# A nanobody against the strand edge of a DUF2249 protein

How does a binder grip a strand with greasy side chains along it and charged groups at its end? It has to satisfy backbone hydrogen bonds, cover hydrocarbon and accommodate those charges all at once. That is the problem posed by this site on a DUF2249 domain-containing protein from Pseudomonadota.

Target sequence: MNNSHPHILLDVRGLEAPEPLERVLDALAVLPLGQRLCMLIDREPHPLYGILDNNHFQYQVATLPDHRYQILIWHKD

Starting nanobody: QVKLEESGGGLVQAGGSLRLSCAASERIFGRSFMAWFRQAPGAEREFVAVIIWGDGRAYYADSVKGRFTISRDNAKVTVYLQMNNLKREDTAVYFCAVKRGDLVYLIPGSFDYWGQGTQVTVSS

Every structure here is computed, and every verdict on binding comes from a prediction, not a measurement. Numbering is sequential along each chain, with no antibody scheme.

At the start, the binder's CDR3 pairs with the target backbone at His7, Leu9 and Asp11, while CDR1 and CDR2 cover the neighbouring surface. All replacements are in the binder. Each design is built on the running best, and its replacements carry forward only if it comes out ahead.

## The CDR3 strand and the CDR2 face

With p.Gly54Ser and p.Leu103Ile, predicted affinity rises. In CDR3, Ile103 covers target Ile8 and Leu10 just as leucine does. In CDR2, Ser54 grazes target Asp11 and Arg13, where glycine has no steady contact. Isoleucine's β-branching may suit the strand, but the credit cannot be divided. Both replacements enter the running best.

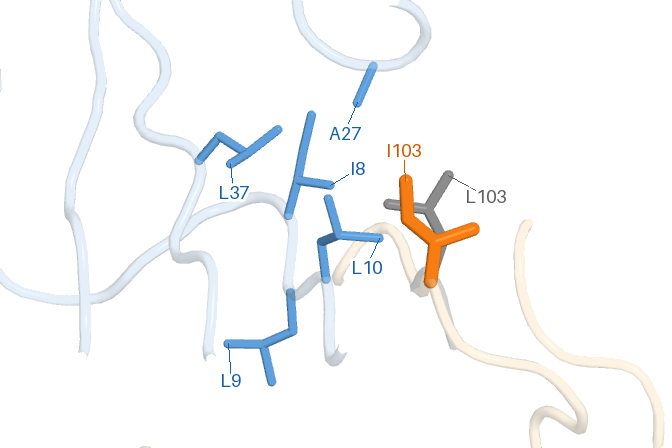
Replacement p.Leu103Ile near target Ile8, Leu9 and Leu10, with the old side chain gray, the new one orange and target residues blue. These views use one predicted model apiece and draw its polar contacts as dashes; the text goes by what most predictions agree on, which may be fewer bonds.

The p.Arg57Lys plus p.Val104Thr variant looks, in the prediction, like a far worse binder than the running best. The nanobody docks differently, and CDR2 residue 57 leaves target Leu40 and Leu64. CDR3 residue 104 gives up its backbone pairing and packing with target Leu9 for a backbone hydrogen bond to target Arg68. Threonine's hydroxyl may be unwelcome against leucine, though the lysine could also contribute.

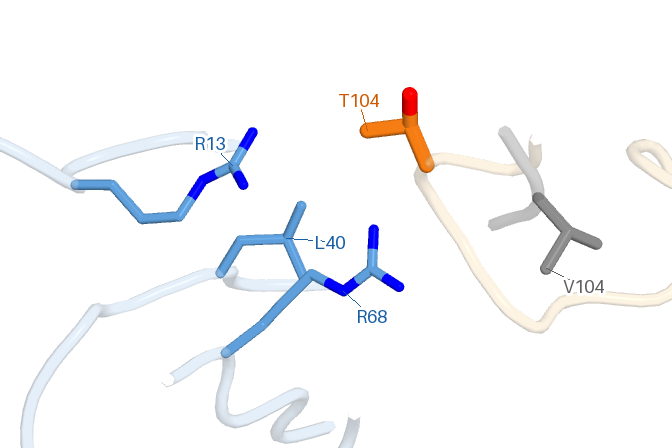
Replacement p.Val104Thr with target Arg13, Leu40 and Arg68, the old binder overlaid on the new pose.

For p.Tyr59Gly, predicted binding goes down. Tyr59 in CDR2 lies against target Pro6, Leu9 and Cys38 and hydrogen-bonds to target Gln70. Glycine offers neither ring nor hydroxyl, and in a changed pose it only brushes target Thr63, Leu64 and Pro65. The tyrosine probably helps fix the binder's orientation.

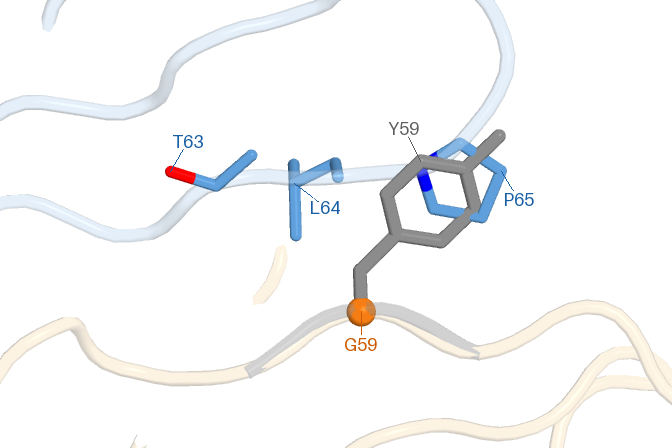
Replacement p.Tyr59Gly with target Thr63, Leu64 and Pro65, the old binder overlaid on the new pose.

With p.Ser54His and p.Tyr59Phe, modelled affinity falls sharply. His54 loses serine's light touch on target Asp11 and Arg13. Phe59 keeps the ring contacts but has no hydroxyl for target Gln70. That missing bond is a plausible cost, although histidine may share the blame.

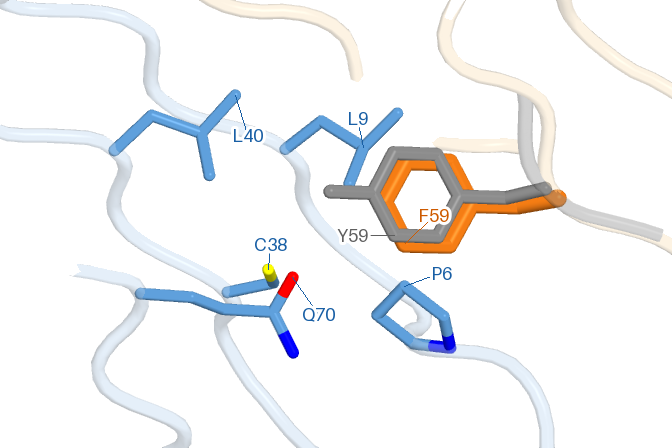
Replacement p.Tyr59Phe among target Pro6, Leu9, Cys38 and Gln70.

The p.Val104Met variant is predicted to be a much worse binder than the running best. No reliable pose emerges, so there are no new contacts to read. Valine is compact, favors strands and sits against target Leu9, and a long, flexible methionine probably fits that spot poorly.

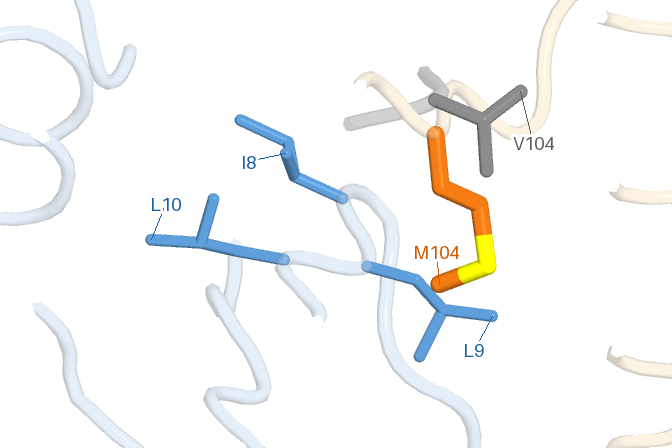
Replacement p.Val104Met overlaid on the earlier pose, beside target Ile8, Leu9 and Leu10.

For p.Ile52Leu with p.Tyr59Leu, expected binding goes down a long way. In CDR2, Ile52 skims target Asp11, Arg13 and Leu40, whereas Leu52 settles against Asp11. Leu59 retains target Pro6 and Leu9 but loses Cys38 and the Gln70 bond. Binder Val50 also comes off target Leu9, suggesting that hydrophobicity without the matching shape is not enough here.

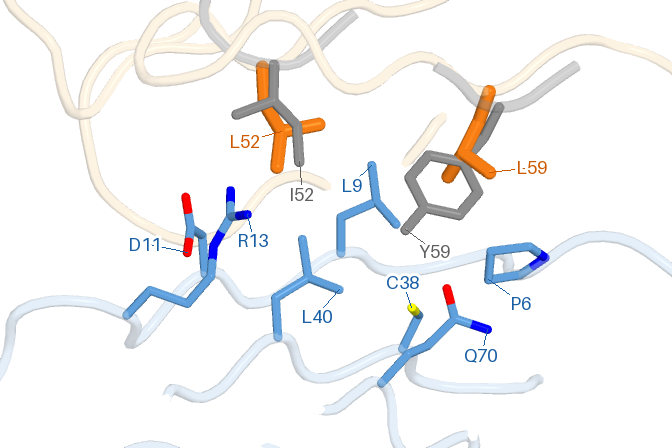
Replacements p.Tyr59Leu and p.Ile52Leu with target Pro6, Leu9, Asp11, Cys38 and Gln70.

With p.Arg31Ser and p.Val104Tyr, computed affinity drops steeply, and the complex has no dependable pose. Serine is probably too short to copy the hydrogen bonds from CDR1's Arg31 to the target backbone at Asp11 and Arg13. Tyrosine puts a large ring where valine meets target Leu9. Either could be responsible.

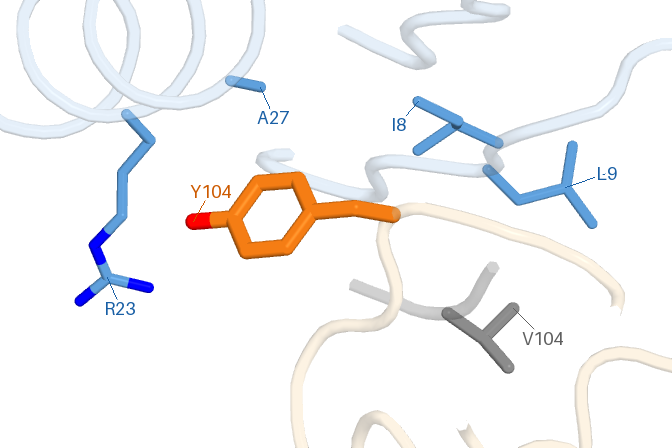
Replacement p.Val104Tyr overlaid on the earlier pose, with target Ile8, Leu9, Arg23 and Ala27.

## Around target Asp11, Arg13 and Arg23

The p.Asp102Leu variant looks like a better binder than the running best in the model. CDR3's Asp102 forms a salt bridge with target Arg23. Leucine gives that up, but keeps the backbone bond to target Asp11, still leans on Arg23 and adds contact with target Leu15. Arginine has a hydrocarbon stem, and covering it along with Leu15 seems worth more than the charge pair. Leu102 carries forward.

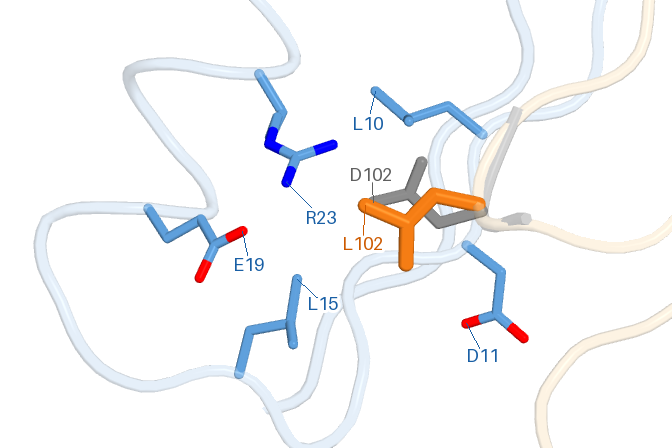
Replacement p.Asp102Leu beside target Asp11, Leu15 and Arg23.

For p.Ile52Val, predicted binding goes down. Both side chains touch target Leu40, and binder Arg31 even gains contact with target Asp11. Valine's smaller volume may loosen the fit, but the contacts do not explain the loss.

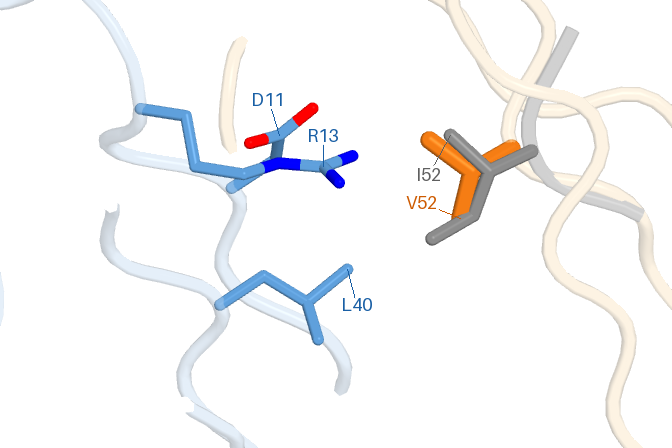
Replacement p.Ile52Val near target Asp11, Arg13 and Leu40.

With p.Leu102Ala, modelled affinity falls. The backbone bond to target Asp11 survives, but a methyl group reaches neither target Leu15 nor Arg23. This suggests that leucine's benefit involves its packing, beyond simply being uncharged.

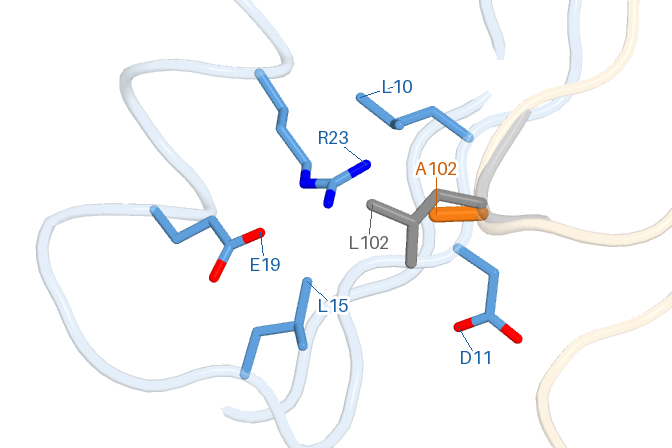
Replacement p.Leu102Ala beside target Asp11, Leu15 and Arg23.

The p.Arg57Ile variant is predicted to bind about as well as the running best. Arginine rests on target Leu40 and Leu64 and hydrogen-bonds to Gln70, while isoleucine only grazes target Arg13, Leu40 and Leu64. Binder Arg31 gains a salt bridge to target Asp11, which may compensate, or the contacts at 57 may matter little. Arg57 stays.

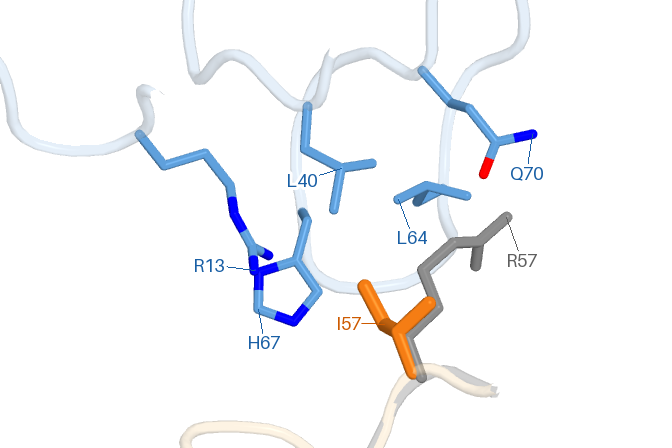
Replacement p.Arg57Ile among target Arg13, Leu40, Leu64 and Gln70.

For p.Arg31Lys with p.Ala58Pro, expected binding goes up. Lys31 keeps the hydrogen bond to the backbone of target Arg13, and trades contact with target Leu15 for packing and a salt bridge with Asp11. Neither alanine nor proline at 58 touches the target steadily, though proline could stiffen CDR2. Their separate effects are unknown, and both join the running best.

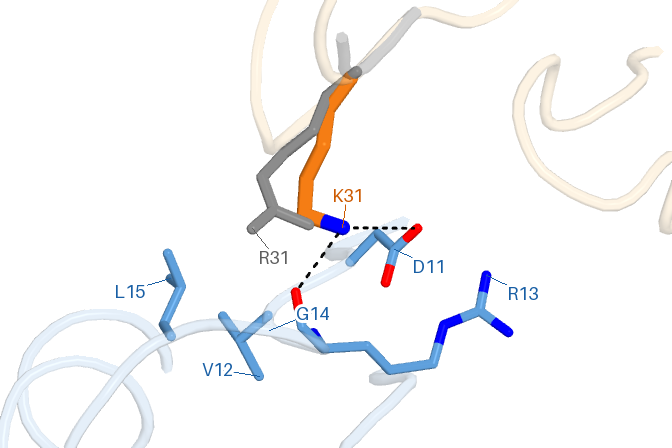
Replacement p.Arg31Lys beside target Asp11, Arg13 and Leu15.

## Target Leu9 and its flanks

With p.Phe33Val, computed affinity falls. The CDR1 ring reaches target Leu9, and valine does not. Binder Val104 also loses its packing on Leu9, and binder Ile52 leaves target Leu40. New contacts from binder Tyr59 to target Gln70 and binder Asp62 to target Ser4 do not make up for it. Phe33 seems to support a whole hydrophobic cluster.

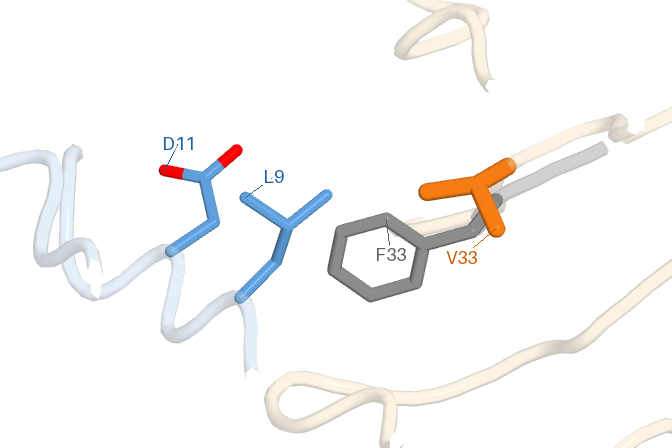
Replacement p.Phe33Val near target Leu9 and Asp11.

The p.Asp55Tyr plus p.Ile103Leu variant is modelled as a far worse binder than the running best, with no trustworthy pose. Tyrosine removes the CDR2 charge that pairs with target Arg13. Leu103 covers target Ile8 and Leu10 in the starting design, so position 55 is the likelier culprit, though it is not tested alone.

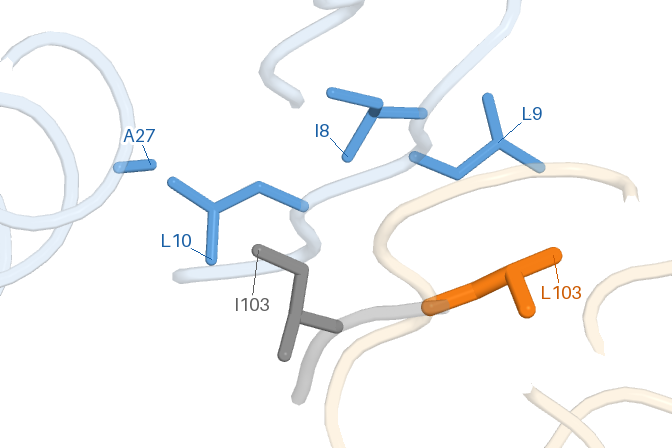
Replacement p.Ile103Leu overlaid on the earlier pose, with target Ile8, Leu9 and Leu10.

For p.Tyr59Phe with p.Leu106Val, predicted binding goes down. In CDR3, Val106 keeps leucine's backbone bond and packing with target His7. Phe59 again holds its ring contacts and loses the bond to target Gln70. Both phenylalanine designs therefore point to the hydroxyl, although neither isolates it.

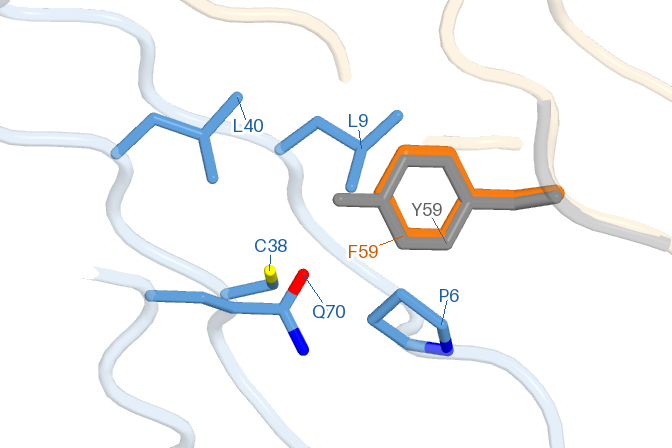
Replacement p.Tyr59Phe with target Pro6, Leu9, Cys38 and Gln70.

With p.Leu102Ile and p.Val104Asn, expected affinity falls heavily, and no convincing pose is found. Isoleucine moves the branch point of the side chain that covers target Leu15 and Arg23, while asparagine brings a polar amide to target Leu9. The other results at 104 make asparagine the stronger suspect, without clearing isoleucine.

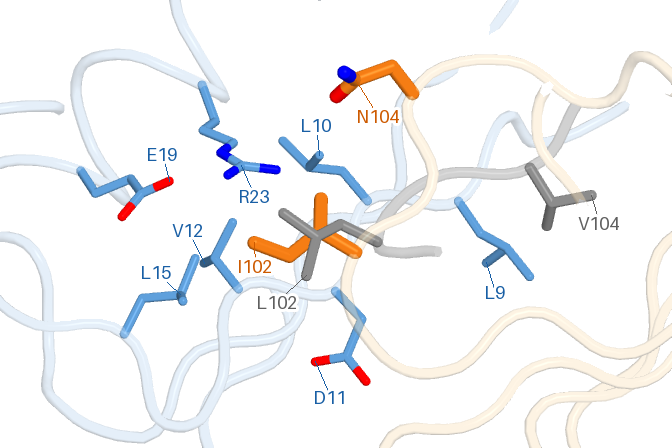
Replacements p.Leu102Ile and p.Val104Asn with target Leu9, Asp11, Leu15 and Arg23.

## The whole interface

The overall best design carries p.Arg31Lys, p.Gly54Ser, p.Ala58Pro, p.Asp102Leu and p.Leu103Ile. It is predicted to bind far better than the starting nanobody, and its interface is modelled with confidence.

Final sequence: QVKLEESGGGLVQAGGSLRLSCAASERIFGKSFMAWFRQAPGAEREFVAVIIWSDGRPYYADSVKGRFTISRDNAKVTVYLQMNNLKREDTAVYFCAVKRGLIVYLIPGSFDYWGQGTQVTVSS

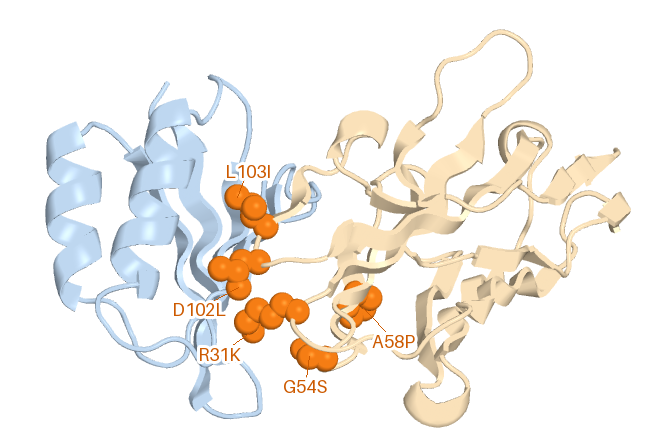
The final complex, with the target pale blue, the binder pale orange and side chains that differ from the start as orange spheres.

The predictions favor a CDR3 whose residues 102, 104 and 106 pair with the target backbone at Asp11, Leu9 and His7. They favor leucine over aspartate or alanine at binder position 102, facing target Leu15 and Arg23, with Ile103 and Tyr105 covering target Ile8.

Around target Leu9, the preferred binder residues are a compact Val104, an aromatic Phe33 and a Tyr59 whose hydroxyl reaches target Gln70, with Ile52 nearby on target Leu40. At the charged end, the best model pairs binder Lys31 with target Asp11 and binder Asp55 with target Arg13, though neither is tested alone. Binder position 57 appears more forgiving.

The predictions argue against shrinking binder residues 33, 52, 59 or 102, and more tentatively against dropping the hydroxyl at 59 or the charge at 55. Above all, they discourage larger or polar side chains at 104, since every design that replaces this valine is predicted to bind far worse.